# A minibinder for 4a-hydroxytetrahydrobiopterin dehydratase

A loop phenylalanine stands out on this face of 4a-hydroxytetrahydrobiopterin dehydratase from Methanomicrobiales, lying between a helix and the edge of a strand. The starting 81-residue minibinder lays its first helix against that helix, pairs a short strand with that edge, and touches the phenylalanine from its second and third helices. All structures and binding outcomes here come from computation, and none from experiment.

Target: MELASMTCTPNIEGISPLTRKEVFDLRHEVAGWSLADGRLTRRFALKSFQECLDFIGEIAGLAAQQGHFPDIAITEQRYVEIAWYSYACGGLTLNDFIMAAKINSRAFTRSGMQI

Starting binder: MSRGRLLTPEEREELIRAAVEFLFDNLRAQLASNAAAGRDPGRRLTFSPSDINKPSDSPAGRRFQRIMRRLEREDRRAARS

Each candidate carries one or more replacements in the binder and is ranked by predicted binding against the incumbent, the best design so far.

## The helix face and the strand edge

The first candidate has leucine in place of Val20, which rests on target Gly57 in the helix. It ranks lower. Leucine keeps that contact, but binder Leu23 loses target Ala60, suggesting that the longer side chain disturbs the fit between helices.

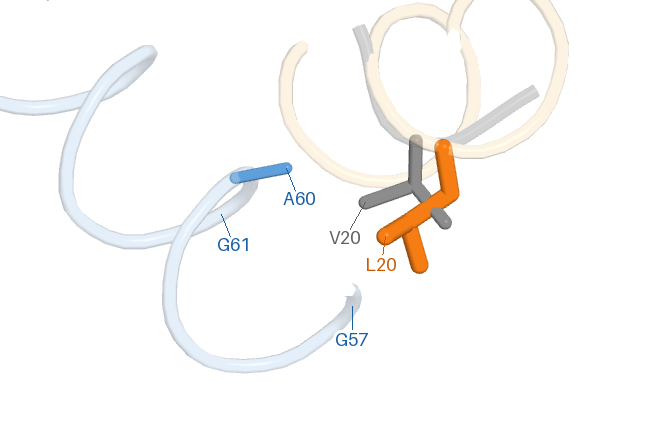
Leucine in place of Val20 near target Gly57, Ala60 and Gly61, with the old side chain gray, the new one orange and target residues blue. These views use one predicted model apiece and draw its polar contacts as dashes; the text follows the consensus of the predictions, so the two can differ.

Arginine in place of Ser48 alters a loop residue that only grazes target Pro70 and Asp71. This candidate also ranks lower. Arginine gains no firm contact, even with the acidic Asp71, and the contacts leave the drop unexplained.

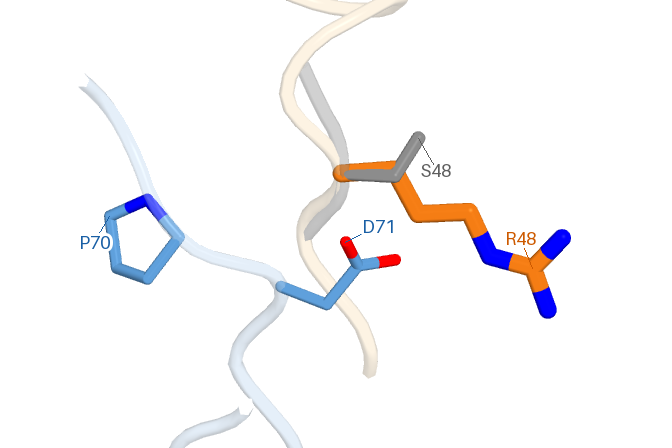
Arginine in place of Ser48, with target Pro70 and Asp71.

The next candidate combines isoleucine in place of Val20, lysine in place of Arg44, tyrosine in place of Phe47 and alanine in place of Ile52. The old residues meet target Gly57, Thr75, the Ile72 backbone and Phe69, respectively. The combination ranks lower. Isoleucine moves to target Ala60, lysine adds Ala73, tyrosine keeps the backbone hydrogen bond, and alanine loses Phe69. That lost cover may matter, but no replacement is isolated.

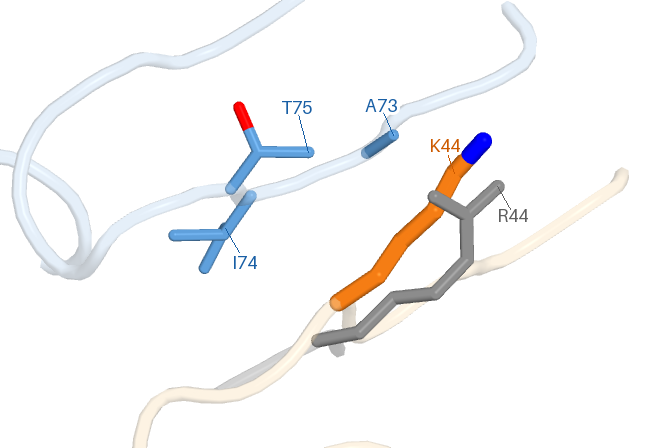
Lysine in place of Arg44, with target Ala73, Ile74 and Thr75.

Binder Leu45, in the strand, packs against target Phe49 and Ile74 and forms a backbone hydrogen bond with the latter. With threonine in place of Leu45, the candidate ranks far lower and has no reliable pose. A short, polar side chain probably cannot fill this hydrophobic space.

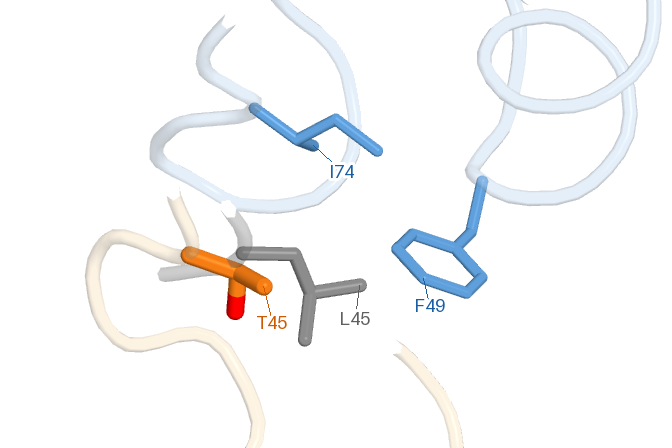
Threonine in place of Leu45, with target Phe49 and Ile74.

Glutamine in place of Leu27 changes a first-helix residue lying against target Ile56. The candidate falls far below the incumbent, with its placement uncertain. Burying a polar amide against a hydrocarbon side chain is a likely cost.

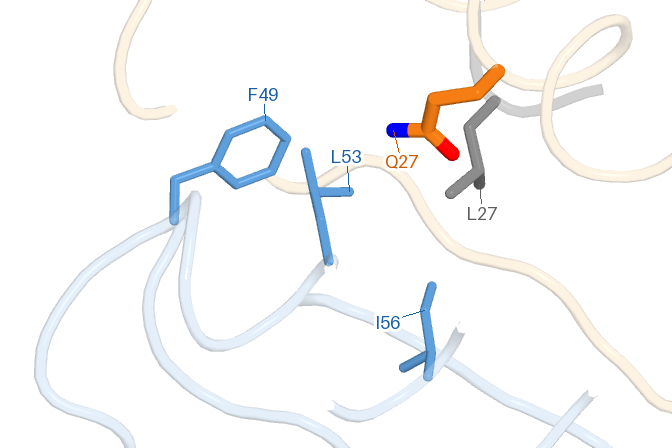
Glutamine in place of Leu27, laid onto the earlier pose, with target Phe49, Leu53 and Ile56.

Phenylalanine in place of Arg44 puts a ring where the binder's loop leans on target Thr75. It ranks far lower, and no dependable complex emerges. This position may need a flexible, positively charged side chain.

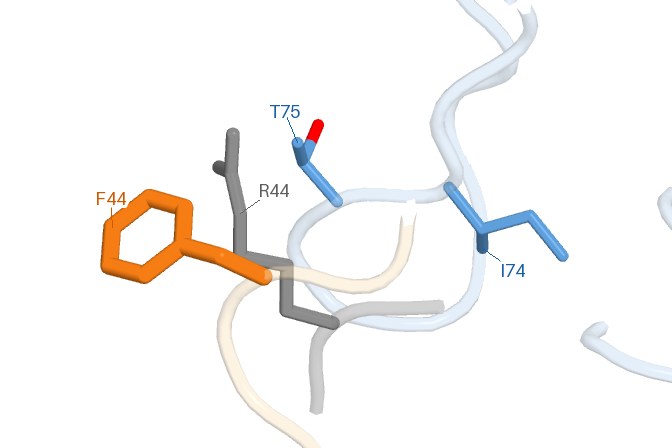
Phenylalanine in place of Arg44, with target Ile74 and Thr75.

Another candidate has arginine in place of Leu27, glutamine in place of Arg44, isoleucine in place of Leu45 and glutamate in place of Asp75. The first three positions contact target Ile56, Thr75 and the Phe49–Ile74 pair, respectively, while the last has no stable partner. The set ranks far lower, without a trustworthy pose. It disturbs three positions already found sensitive, so blame cannot be apportioned.

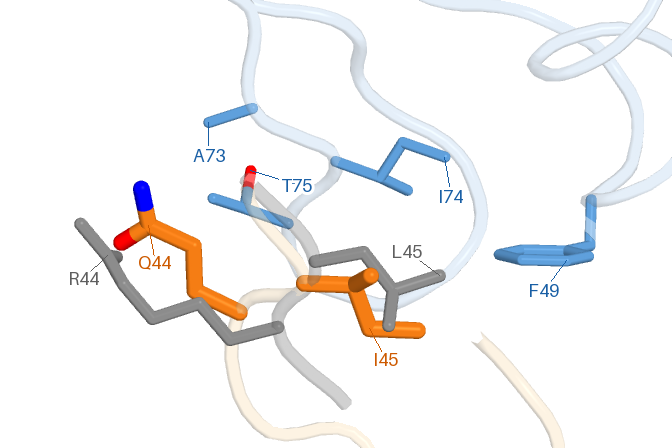
Glutamine in place of Arg44 and isoleucine in place of Leu45, with target Phe49, Ala73, Ile74 and Thr75.

## Around the Phe69 loop and the helix ends

Valine in place of Ile16, asparagine in place of Thr46, leucine in place of Pro49 and leucine in place of Phe64 come together. Ile16 sits on target Gly61, Thr46 skims target Ile72 and Ala73, Pro49 nestles among target Phe69, Pro70, Asp71 and Tyr87, and Phe64 touches target Phe69. The candidate ranks lower. Valine adds target Ala64, and asparagine stays peripheral. Binder Leu49 gains target Ala60 and a backbone hydrogen bond to Pro70 but gives up Asp71 and Tyr87, while binder Leu64 leaves the interface. The losses plausibly outweigh the gains.

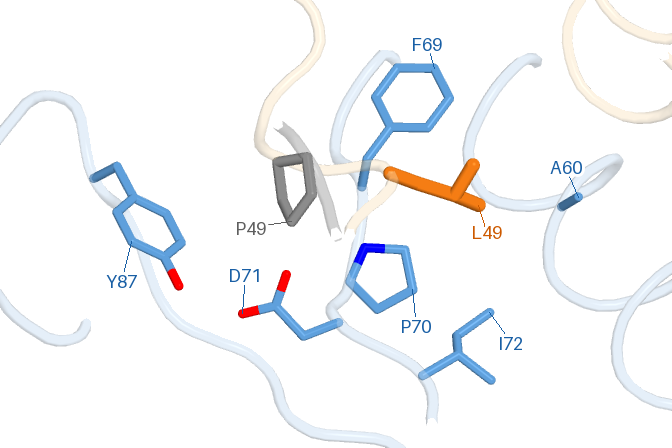
Leucine in place of Pro49, with target Ala60, Phe69, Pro70, Asp71, Ile72 and Tyr87.

Methionine in place of Leu15, a first-helix neighbor of target Ala64, ranks lower. The contact survives, so the cause is unclear, although methionine's flexibility could be a cost.

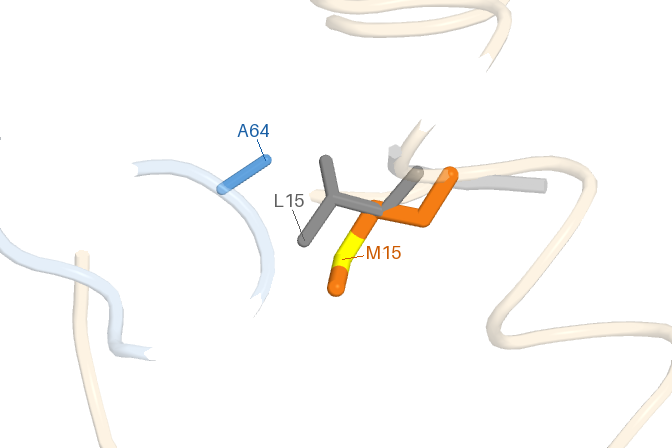
Methionine in place of Leu15, with target Ala64.

The following candidate carries glutamate in place of Leu31, glutamate in place of Asp40, alanine in place of Leu45 and alanine in place of Asp75. Leu31 brushes target Phe49, Asp40 brushes target Gln77, Leu45 packs against target Phe49 and Ile74, and Asp75 has no lasting contact. It ranks far lower and cannot be placed with confidence. Less hydrophobic cover for target Phe49 is a plausible cause, though the replacements are not separated.

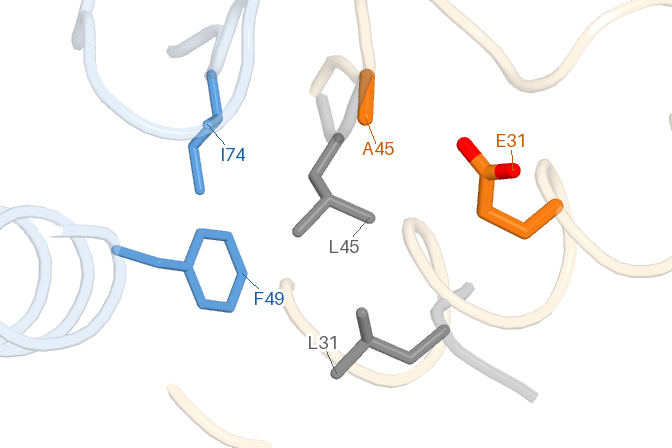
Alanine in place of Leu45 and glutamate in place of Leu31, with target Phe49 and Ile74.

## Target Tyr87 and the neighboring strand

Leucine in place of Ser50 changes a second-helix residue with no consistent target contact. This candidate ranks higher and becomes the incumbent. Leucine packs against target Tyr87, probably giving the ring a useful nonpolar partner. Binder Ser48 also gains a hydrogen bond to target Asp71.

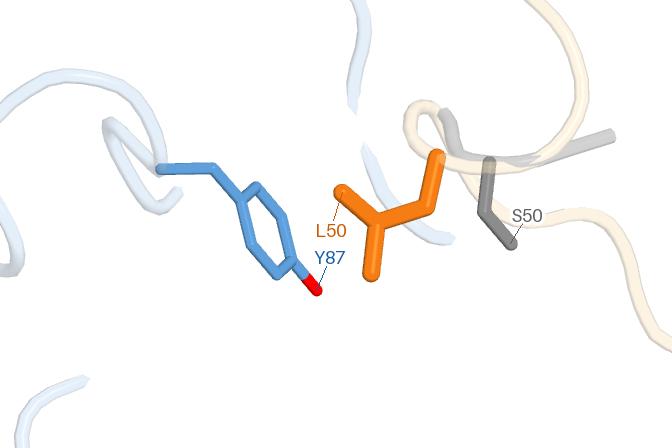
Leucine in place of Ser50, with target Tyr87.

Valine in place of Leu50 shortens the side chain on target Tyr87, and the candidate ranks lower. Valine still reaches the ring, but binder Pro41 and Gly42 lose hydrogen bonds to target Gln77 and Glu76, and binder Leu31 leaves target Phe49. The binder may be seated slightly differently.

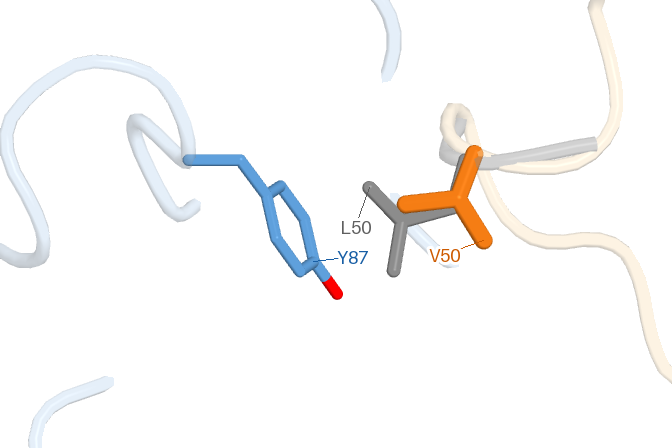
Valine in place of Leu50, with target Tyr87.

In the strand, binder Phe47 both packs against target Ile72 and hydrogen-bonds to its backbone. Arginine in place of Phe47 ranks far lower, leaving no credible pose. A charge is probably poorly tolerated beside this hydrophobic residue.

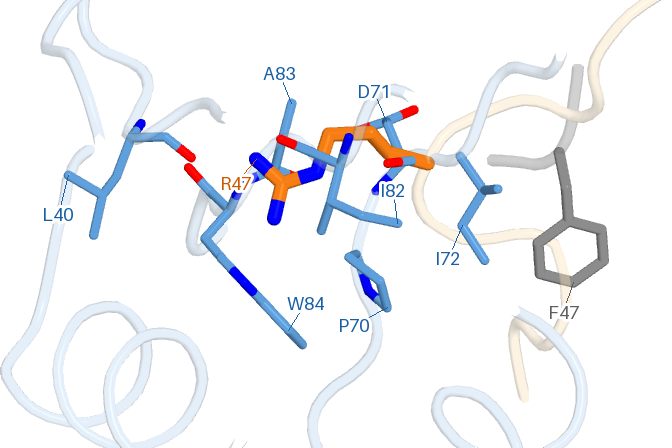
Arginine in place of Phe47, laid onto the earlier pose, with target residues including Pro70, Asp71 and Ile72.

Isoleucine in place of Leu50 offers target Tyr87 a partner of the same size but different shape. It ranks lower. The ring contact remains, while binder Ile16 loses target Gln65. Like valine, isoleucine branches next to the backbone, which may suit this helical position less well.

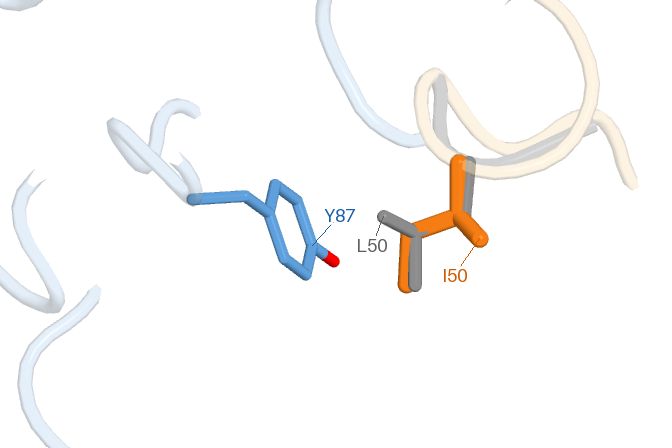
Isoleucine in place of Leu50, with target Tyr87.

## Between the target helix and Ile72

One candidate joins phenylalanine in place of Ala19, alanine in place of Phe22, lysine in place of Phe24 and valine in place of Ile52. Ala19 scarcely reaches target Ala60 and Ala64, and Phe22 has no regular contact. Phe24 covers target Leu53, Ile56 and Gly57, and Ile52 touches target Phe69. The candidate ranks higher, and all four replacements carry forward. The pose shifts, and binder Phe19 spans target Ala60, Phe69 and Ile72, while the other three new residues make no sustained contact. Filling that hydrophobic gap may drive the gain, but the ring is never tested alone.

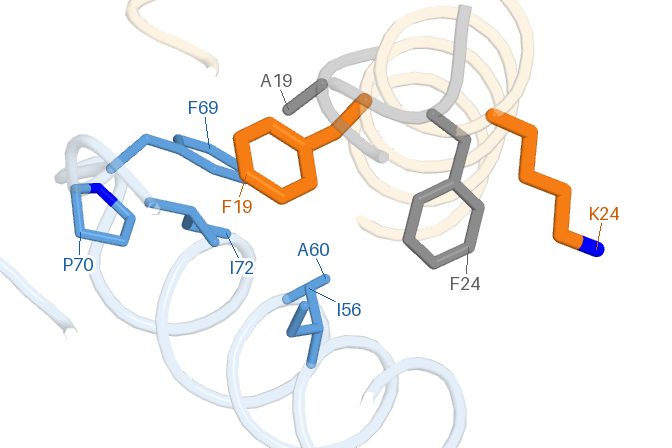
Phenylalanine in place of Ala19 and lysine in place of Phe24, with the old binder laid onto the new pose and target Ile56, Ala60, Phe69, Pro70 and Ile72.

Tyrosine in place of Phe47 now comes alone, at a position whose remaining contact is the backbone hydrogen bond to target Ile72. It ranks higher and is kept. The pose shifts again, tyrosine adds packing against Ile72, and binder Arg12 hydrogen-bonds to the backbone of target Ala64. The ring may seat better, since no target bond to its hydroxyl appears. Its earlier appearance in a lower-ranking group shows that a group's outcome need not describe each member.

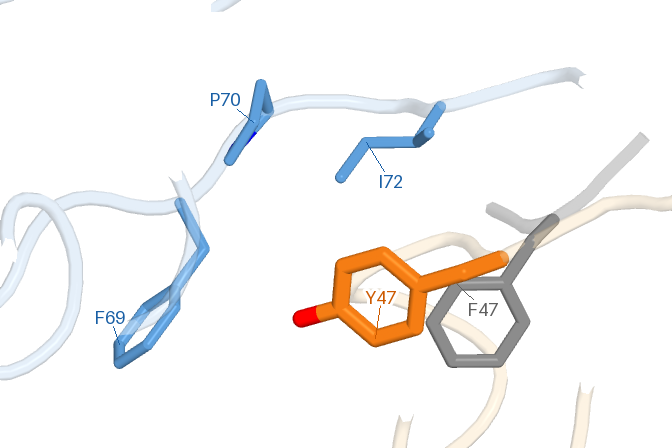
Tyrosine in place of Phe47, with target Phe69, Pro70 and Ile72.

## The assembled interface

This last incumbent is the best design overall, ranking far higher than the start, with a confidently predicted interface. It differs by Phe19, Ala22, Lys24, Tyr47, Leu50 and Val52.

Final binder: MSRGRLLTPEEREELIRAFVEALKDNLRAQLASNAAAGRDPGRRLTYSPLDVNKPSDSPAGRRFQRIMRRLEREDRRAARS

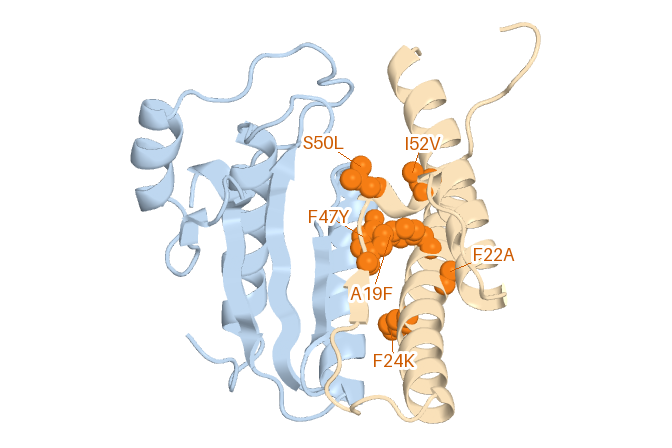
The final complex, with the target pale blue, the binder pale orange and side chains that differ from the start as orange spheres.

The predictions favor a binder strand paired with target Ile72 and Ile74, carrying leucine at position 45 and an aromatic residue, preferably tyrosine here, at 47. Beside it, binder Arg44 forms a salt bridge with target Glu81 in the final model. Along the target helix, they favor compact valine at binder position 20 and leucine at 27 against target Leu53 and Ile56. Target Phe69 is covered by binder Pro49, Leu71 and Phe19, the last supported only as part of a group. Target Tyr87 is best served by leucine at binder position 50.

The predictions most strongly disfavor polar side chains at binder positions 27 and 45, arginine at 47 and phenylalanine at 44. Less severely, they disfavor leucine at 20, methionine at 15, arginine at 48, and valine or isoleucine at 50.